Nanobody variants against the putative HNH nuclease YajD

The starting design is a 118-residue nanobody (VHH) modelled against a helical stretch and nearby loops of its target, the putative HNH nuclease YajD from Bacillota. All structures here are generated by computer, and the effects on binding are predicted from those models, not measured.

Target sequence: MLKKTCKCGTIISYEKQHCNKCLAEIEKKRKEHQKKYDQEIRYKRDKKYHVFYKSDEWKRVKTLALVRDKGLCQWCLKEGRVRSADVVHHIQEIKKMWEKRLSLDNLVSLCHECHNRHHNKR

Starting binder sequence: EVQLVESGGGLVQPGGSLTLSCAASGFTFSTYVMAWYRQAPGKKRELVAGISDSGYTGYMDSVKGRFTISRDNAKNSVYLQMNSLRAEDTAVYYCAAIGDGKHGDFYWGQGTLVTVSS

Modelled complex:
Amino acid sequence: MLKKTCKCGTIISYEKQHCNKCLAEIEKKRKEHQKKYDQEIRYKRDKKYHVFYKSDEWKRVKTLALVRDKGLCQWCLKEGRVRSADVVHHIQEIKKMWEKRLSLDNLVSLCHECHNRHHNKR
Amino acid sequence: EVQLVESGGGLVQPGGSLTLSCAASGFTFSTYVMAWYRQAPGKKRELVAGISDSGYTGYMDSVKGRFTISRDNAKNSVYLQMNSLRAEDTAVYYCAAIGDGKHGDFYWGQGTLVTVSS
Repeated sequence: MLKKTCKCGTIISYEKQHCNKCLAEIEKKRKEHQKKYDQEIRYKRDKKYHVFYKSDEWKRVKTLALVRDKGLCQWCLKEGRVRSADVVHHIQEIKKMWEKRLSLDNLVSLCHECHNRHHNKR
Repeated sequence: EVQLVESGGGLVQPGGSLTLSCAASGFTFSTYVMAWYRQAPGKKRELVAGISDSGYTGYMDSVKGRFTISRDNAKNSVYLQMNSLRAEDTAVYYCAAIGDGKHGDFYWGQGTLVTVSS
């Protein structure tokens, strides 16, 4: 049976490319590369949303939504309660519907309680 | 007592310009979001423009590019510069003040009439 030397010096069957130790190191390095690549993609995606919420464009449309809603939590108002708004919420999340991020009809003013309740039910 | 007093309304020809002013008193003006609304005869009062306590401005599509909202915190005043006026801009214009979310304050002025006619 013909033998050859793996690049690490281990004697292996001629039909193999690598010894078991070298195969394990190649797979480990491939998994580490894939993990780093996935982390970089998530970082770039999440940075887009962080930049948006700090943008002047967002702050302008947020102002308009709060004025439209007269500073009141709209979900409390629908239930017959008058409560001041604390945040302006995207009805359709910008991660799912980026093109509606500045659309006034996709914005609603909420109190912290209504906003937190919505996120906690998800 | 909170007071919002609008001025600067009048009769103007189409394509003309006006500047509205709103003098505020009785609250900490610099912490309030300010806005202009308008009400045409037989219609509901509608939002025109808003300006945050930090100076960020927002406009409804019907006035974007023609109207400019501004504020002067030293004078407790908010302004609406109206350019390229059209007949559909004819309305009573109201100044509004919106407090932070913990106090729920919302106040109106008495309004100033703008008429755009030939």

Residues are numbered sequentially along each chain, not by an antibody scheme. Target Val67 lies at the centre of the site, surrounded by binder Ala35, Tyr37, Leu47 and Ile98, with Tyr37 also hydrogen-bonding to its backbone. In the binder's framework, Leu47 extends to target Leu64 and Arg68, and Met60 meets target Leu64 and Leu104.

In CDR2, Ser52 rests on target Thr63, while Tyr56 lies against target Asp56, Lys59 and Arg60 and hydrogen-bonds to the aspartate. In CDR3, the backbones of Gly101 and Gly104 hydrogen-bond to target Ser84, and Phe106 leans on target Lys70. Each trial mutates the current lead, the best binder so far, beginning with this design.

Trial 1. What does Ile98→Val do in CDR3? Result: It is predicted to improve binding, and the variant becomes the current lead. Isoleucine contacts target Val67, whereas valine, one carbon smaller, contacts both Val67 and Lys70. The shorter side chain may fit more comfortably here while keeping the contact hydrophobic.

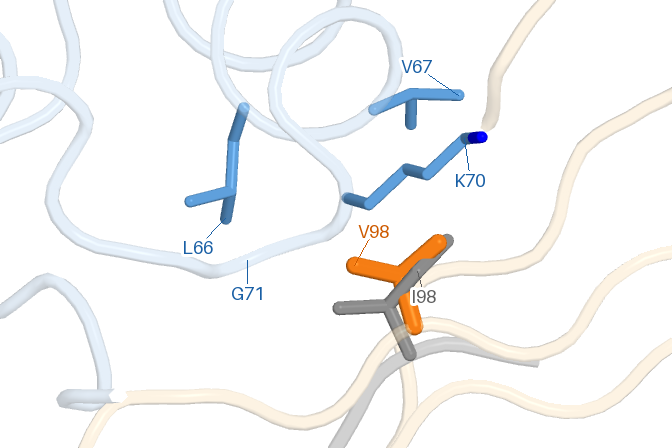
Ile98→Val is shown with the old side chain in gray, the new one in orange, and target Leu66, Val67, Lys70 and Gly71 in blue. Each close-up shows one of several predicted models, with close polar atoms joined by dashes; the text counts only contacts that most of the models share.

Trial 2. How does His103→Ser, also in CDR3, affect the complex? Result: Predicted stability is about the same, so the mutation is not kept. Histidine has no consistent partner on the target, while serine forms a backbone hydrogen bond to target Ser84. Such a bond may gain little if it merely replaces one to water.

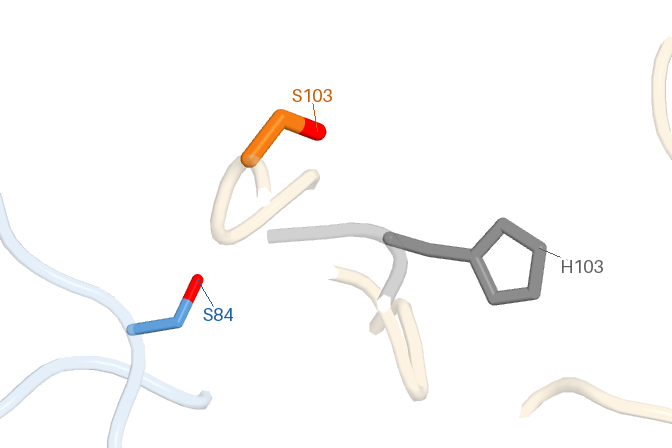
His103→Ser appears beside target Ser84, with the old binder superimposed on the new pose.

Trial 3. What follows from Val33→Ile in CDR1? Result: The mutation is predicted to stabilize the complex and is carried forward. Valine only grazes target Thr63, Leu66 and Val67, but isoleucine settles against Leu66. Its extra carbon probably helps close a gap between the binder and the nonpolar face of the helix.

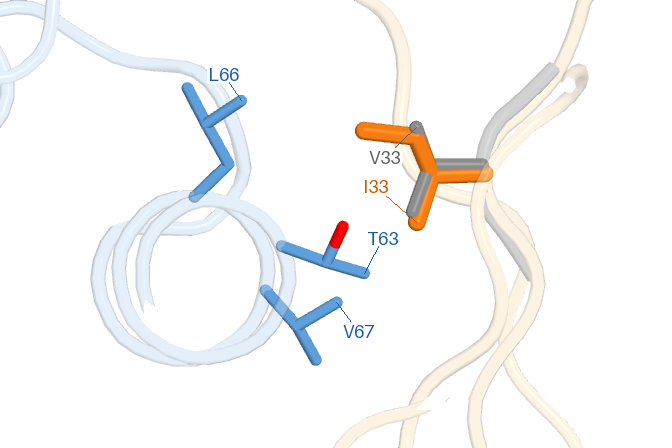
Val33→Ile is drawn with target Thr63, Leu66 and Val67.

Trial 4. How does Ile33→Ala + Thr57→Tyr + Gly101→Ser, one mutation in each CDR, fare? Result: It is predicted to impair binding severely, and the current lead stands. Ala33 gives up target Leu66 and only brushes Val67. Tyr57, like the threonine, hardly reaches target Arg60. Binder Gly101, whose backbone bonds to that of target Ala85 in the current lead, becomes a serine that rests on target Asp86 instead. Lost packing and the lost bond could both matter, but their effects cannot be separated.

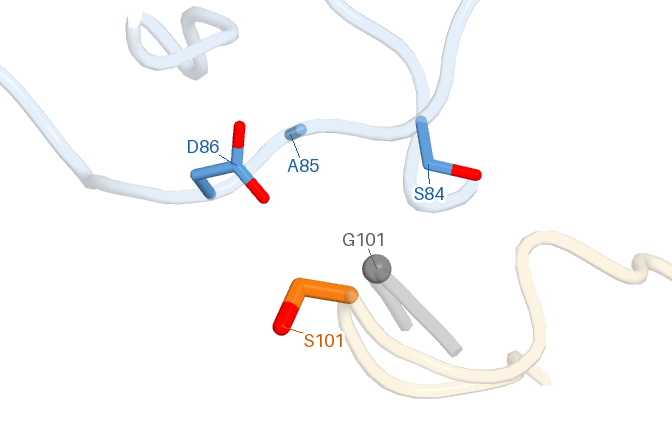
Gly101→Ser is shown near target Ser84, Ala85 and Asp86.

Trial 5. What is the effect of Ile33→Leu? Result: Binding is predicted to improve, and Leu33 enters the current lead. Leucine keeps the contact with target Leu66 and adds Val67, although the backbone bond between binder Gly101 and target Ala85 disappears. The two side chains are the same size, so shape is the likely cause: branching farther from the backbone may let leucine cover both helix residues.

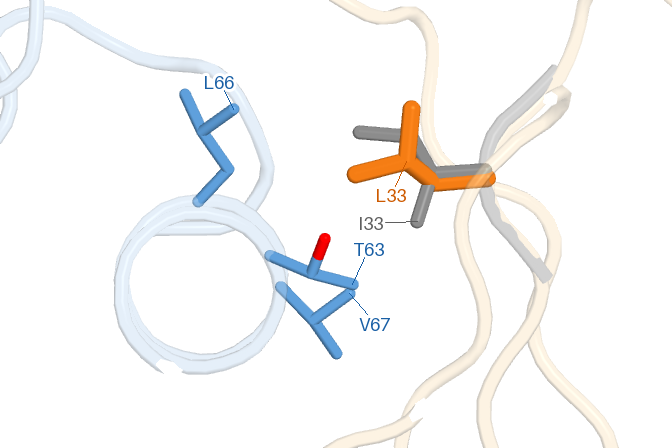
Ile33→Leu appears with target Thr63, Leu66 and Val67.

Trial 6. What happens with Leu33→Gln? Result: This mutation is predicted to destabilize the complex, so leucine stays. Glutamine still meets target Leu66 but loses Val67. It has ample length, which suggests that its polar amide is a poorer match for this hydrophobic patch than leucine's methyl groups.

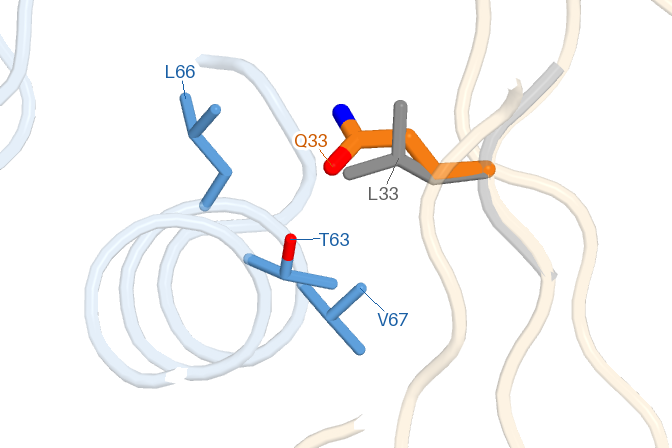
Leu33→Gln is shown alongside target Thr63, Leu66 and Val67.

Trial 7. How does binding respond to Gly104→Thr in CDR3? Result: It is predicted to be essentially unchanged, and the current lead is retained. Glycine only skims target Ser84 in that design, whereas threonine lies against target Leu72, Val82, Arg83 and Ser84. Binder His103 also gains a backbone hydrogen bond to Ser84. The contacts do not explain why this broader interface brings no clear benefit.

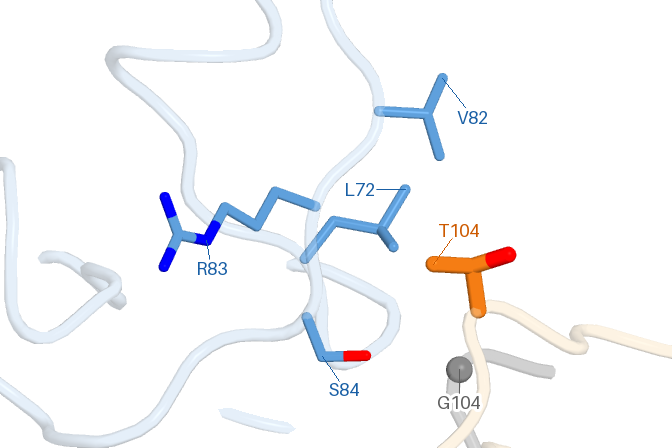
Gly104→Thr is drawn with target Leu72, Val82, Arg83 and Ser84.

Trial 8. What does Ala35→Lys + Gly99→Arg + Phe106→Ile, spanning CDR1 and CDR3, do? Result: The combination is predicted to destabilize the complex greatly and is dropped. Beforehand, Ala35 contacts target Val67, Phe106 contacts target Lys70, and Gly99 has no regular partner. The variant cannot be placed reliably, so its contacts are unknown. A long, charged lysine crowding Val67 is one possible cause, though no mutation is isolated.

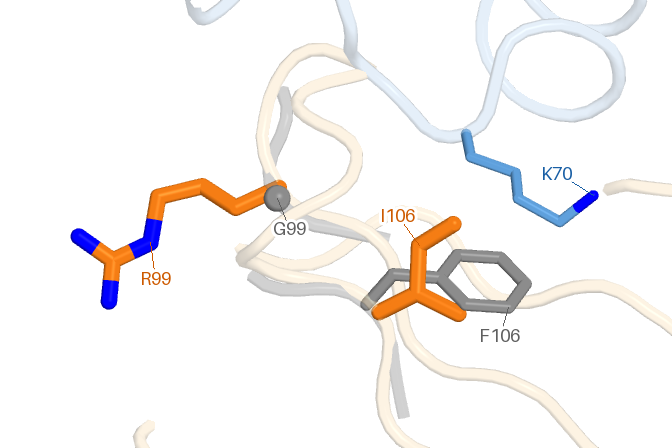
Phe106→Ile and Gly99→Arg appear with target Lys70, the variant overlaid on the earlier design's pose.

Trial 9. What comes of Ser52→Thr in CDR2? Result: It is predicted to impair binding sharply, and serine remains. Either residue contacts target Thr63, but with threonine, binder Leu33 loses target Leu66 and Val67, and binder Ala35 also loses Val67. The added methyl group may wedge CDR1 away from the helix, turning a conservative mutation into a costly one.

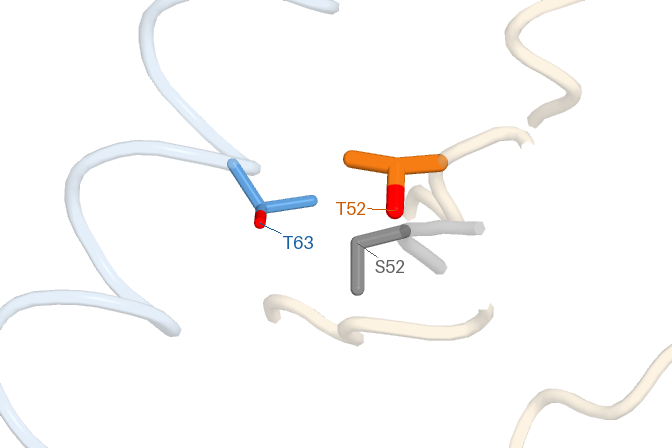
Ser52→Thr is shown next to target Thr63.

Trial 10. How does Val98→Ile compare with the current lead? Result: Restoring isoleucine is predicted to impair binding, so valine is kept. Both residues contact target Val67 and Lys70 here, so the contacts alone do not account for the difference. The ranking agrees with trial 1 and suggests that the quality of fit matters more than simply reaching Lys70.

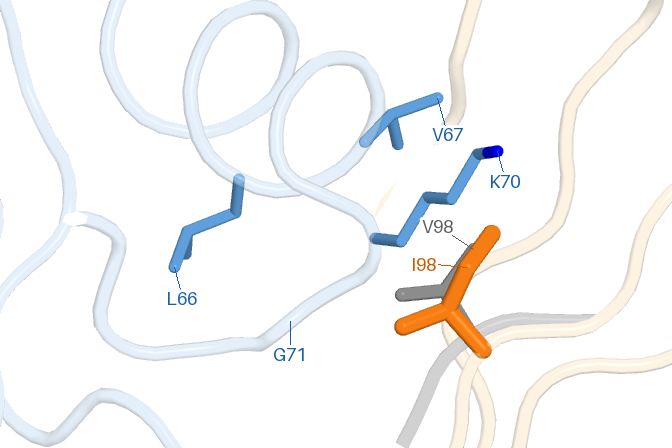
Val98→Ile is drawn with target Leu66, Val67, Lys70 and Gly71.

Trial 11. What is the effect of Gly50→Lys + Thr57→Trp + Tyr59→Val, all in CDR2? Result: The complex is predicted to be strongly destabilized, and none of the three is kept. The original residues make only glancing contact: Gly50 with target Thr63, Leu64 and Val67, Thr57 with target Arg60, and Tyr59 with target Leu64. No dependable arrangement emerges for the variant. Lysine may lack room so near the helix, but the other mutations could contribute.

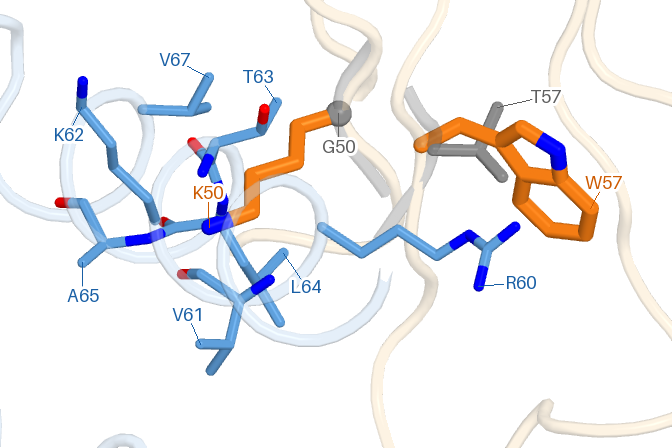
Gly50→Lys and Thr57→Trp are shown near target Arg60, Thr63, Leu64 and Val67, with the variant placed in the earlier design's pose.

Trial 12. How does Tyr56→Asp + Gly58→Val + Gly99→Thr, in CDR2 and CDR3, fare? Result: Predicted binding is heavily impaired, leaving the current lead in place. In that design, Tyr56 engages target Asp56, Lys59 and Arg60, Gly58 grazes target Arg60 and Leu64, and Gly99 makes no lasting contact. Where the variant sits is uncertain. Removing the aromatic ring and putting a negative charge near the target's own Asp56 is plausibly harmful, though this is not tested alone.

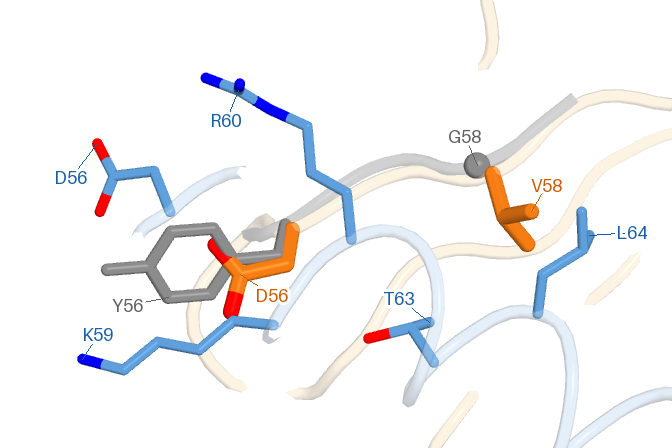
Tyr56→Asp and Gly58→Val appear with target Asp56, Lys59, Arg60 and Leu64, the variant superimposed on the earlier design's pose.

Trial 13. What happens with Gly50→Arg + Ser52→Tyr + Val98→Glu, in the same two loops? Result: The set is predicted to destabilize the complex severely and is discarded. All three original residues lie close to the target, with Gly50 skimming the helix, Ser52 on target Thr63, and Val98 on target Val67 and Lys70. The model finds no trustworthy placement for the variant. Extra bulk in CDR2 and new charges around Val67 could each be responsible.

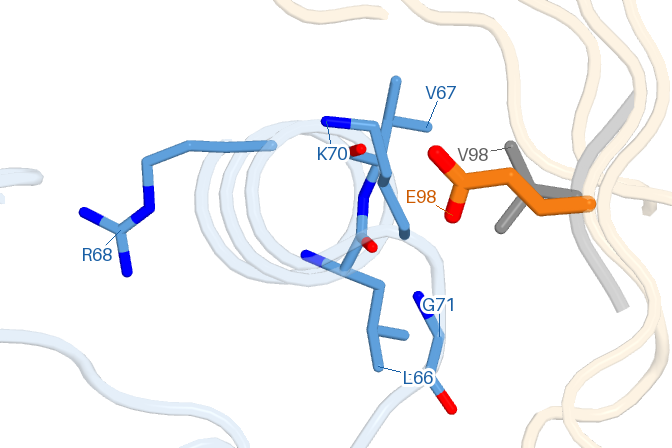
Val98→Glu is drawn with target Leu66, Val67, Arg68, Lys70 and Gly71, the variant overlaid on the earlier design's pose.

Trial 14. What does Phe106→Tyr do in CDR3? Result: Tyrosine is predicted to impair binding, so phenylalanine stays. Both rings lie against target Lys70, which leaves the difference unexplained by contacts. Perhaps the added hydroxyl sheds water without finding a compensating partner.

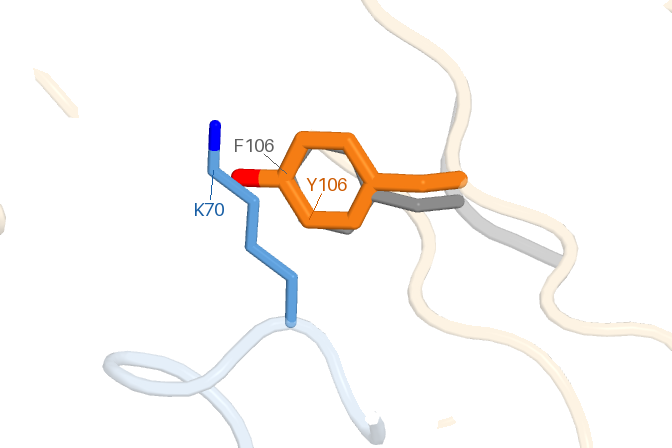
Phe106→Tyr is shown beside target Lys70.

Trial 15. How does the complex respond to Thr57→Ser + Gly58→Arg + Phe106→Val, in CDR2 and CDR3? Result: A large destabilization is predicted, and the current lead holds. Before the mutations, Thr57 and Gly58 lightly touch target Arg60, Gly58 also brushes target Leu64, and Phe106 rests on target Lys70. The variant's position is too uncertain to assign contacts. Repulsion between the new arginine and Arg60, or loss of the ring at Lys70, might contribute.

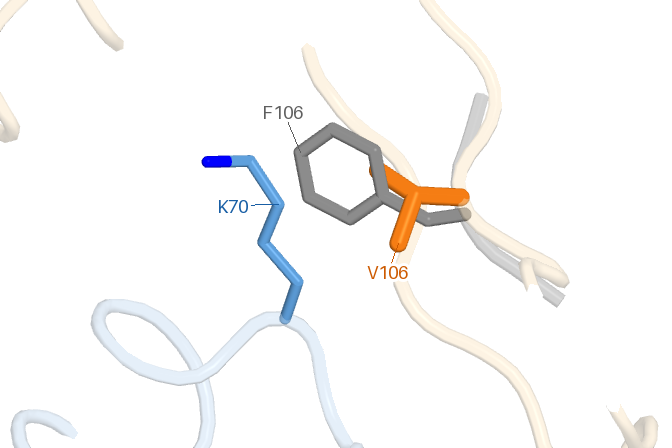
Phe106→Val appears with target Lys70, the variant set into the earlier design's pose.

Trial 16. What follows from Asp100→Val + His103→Ser + Gly104→Thr, all in CDR3? Result: Together they are predicted to improve binding, and all three join the current lead. Binder position 100 has no consistent contact before or after. Ser103 comes just within reach of target Ser84, and Thr104 replaces glycine's faint touch there with packing against target Leu72, Val82, Arg83 and Ser84. Those two mutations make little difference singly in trials 2 and 7, and Asp100→Val is not tested alone, so the gain may reflect replacing the aspartate or a joint effect on the loop.

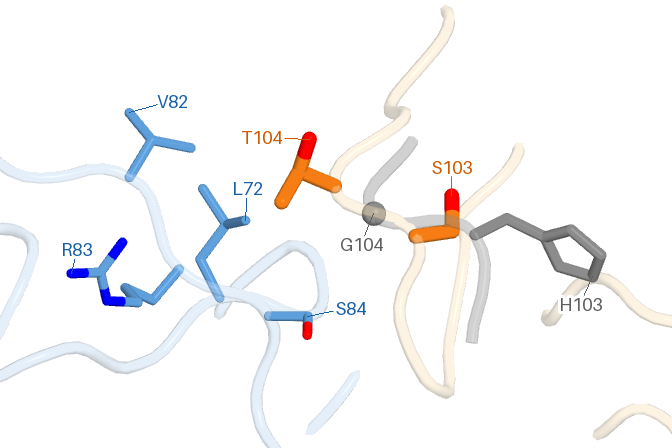
Gly104→Thr and His103→Ser are drawn with target Leu72, Val82, Arg83 and Ser84.

Trial 17. What is the effect of Gly58→Glu in CDR2? Result: Predicted binding stays about level, and the mutation is not adopted. Glutamate rests against target Arg60 and Leu64, which glycine scarcely reaches, and binder Tyr37 gains packing against target Val67. There appears to be room for this side chain, but the cost of restraining and partly burying it may offset the added contacts.

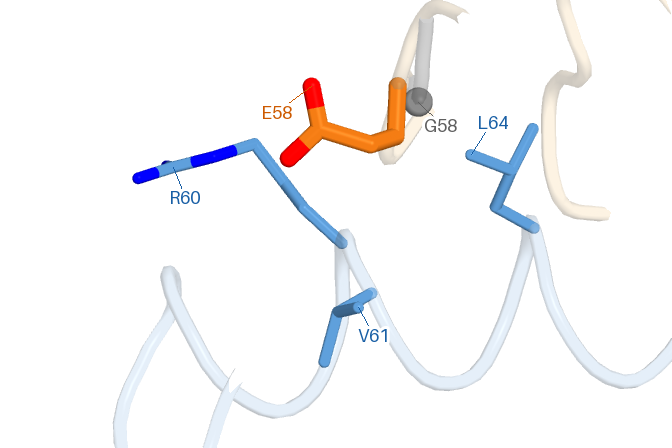
Gly58→Glu is shown with target Arg60, Val61 and Leu64.

The best design overall is the variant from trial 16, which differs from the start by Val33→Leu + Ile98→Val + Asp100→Val + His103→Ser + Gly104→Thr. It is predicted to bind far better than the starting design, and its interface is modelled with confidence.

Final binder sequence: EVQLVESGGGLVQPGGSLTLSCAASGFTFSTYLMAWYRQAPGKKRELVAGISDSGYTGYMDSVKGRFTISRDNAKNSVYLQMNSLRAEDTAVYYCAAVGVGKSTDFYWGQGTLVTVSS

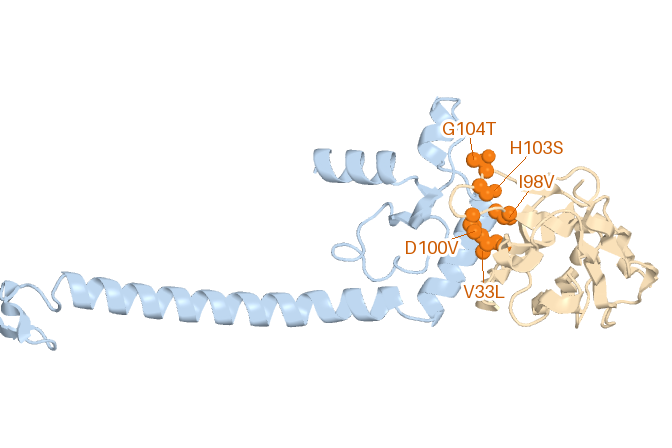
The whole final complex is shown with the target in pale blue, the binder in pale orange, and the side chains that differ from the start as orange spheres.

Against this target, the predictions favor a closely fitted, largely hydrophobic surface around target Leu66 and Val67. Leucine is the best residue tried at binder position 33, and valine is preferred to isoleucine at 98. Binder Ala35, Tyr37 and Leu47 complete the ring around Val67, with Tyr37 supplying a hydrogen bond, while binder Met60 covers target Leu64 and Leu104.

Around that core, the favored binder keeps a small serine at 52 against target Thr63, a tyrosine at 56 for packing and hydrogen bonding at target Asp56, and phenylalanine at 106 against target Lys70. Its CDR3 meets the target loops through a Gly101 backbone bond and Thr104 packing, the threonine showing a predicted benefit only alongside Val100 and Ser103.

The predictions argue against glutamine at binder position 33, threonine at 52 and tyrosine at 106. They also disfavor combinations that put large charged residues at 35 or 50, or remove the rings at 56 or 106, although the individual causes there remain unresolved. Throughout, they reward fit more consistently than added contacts.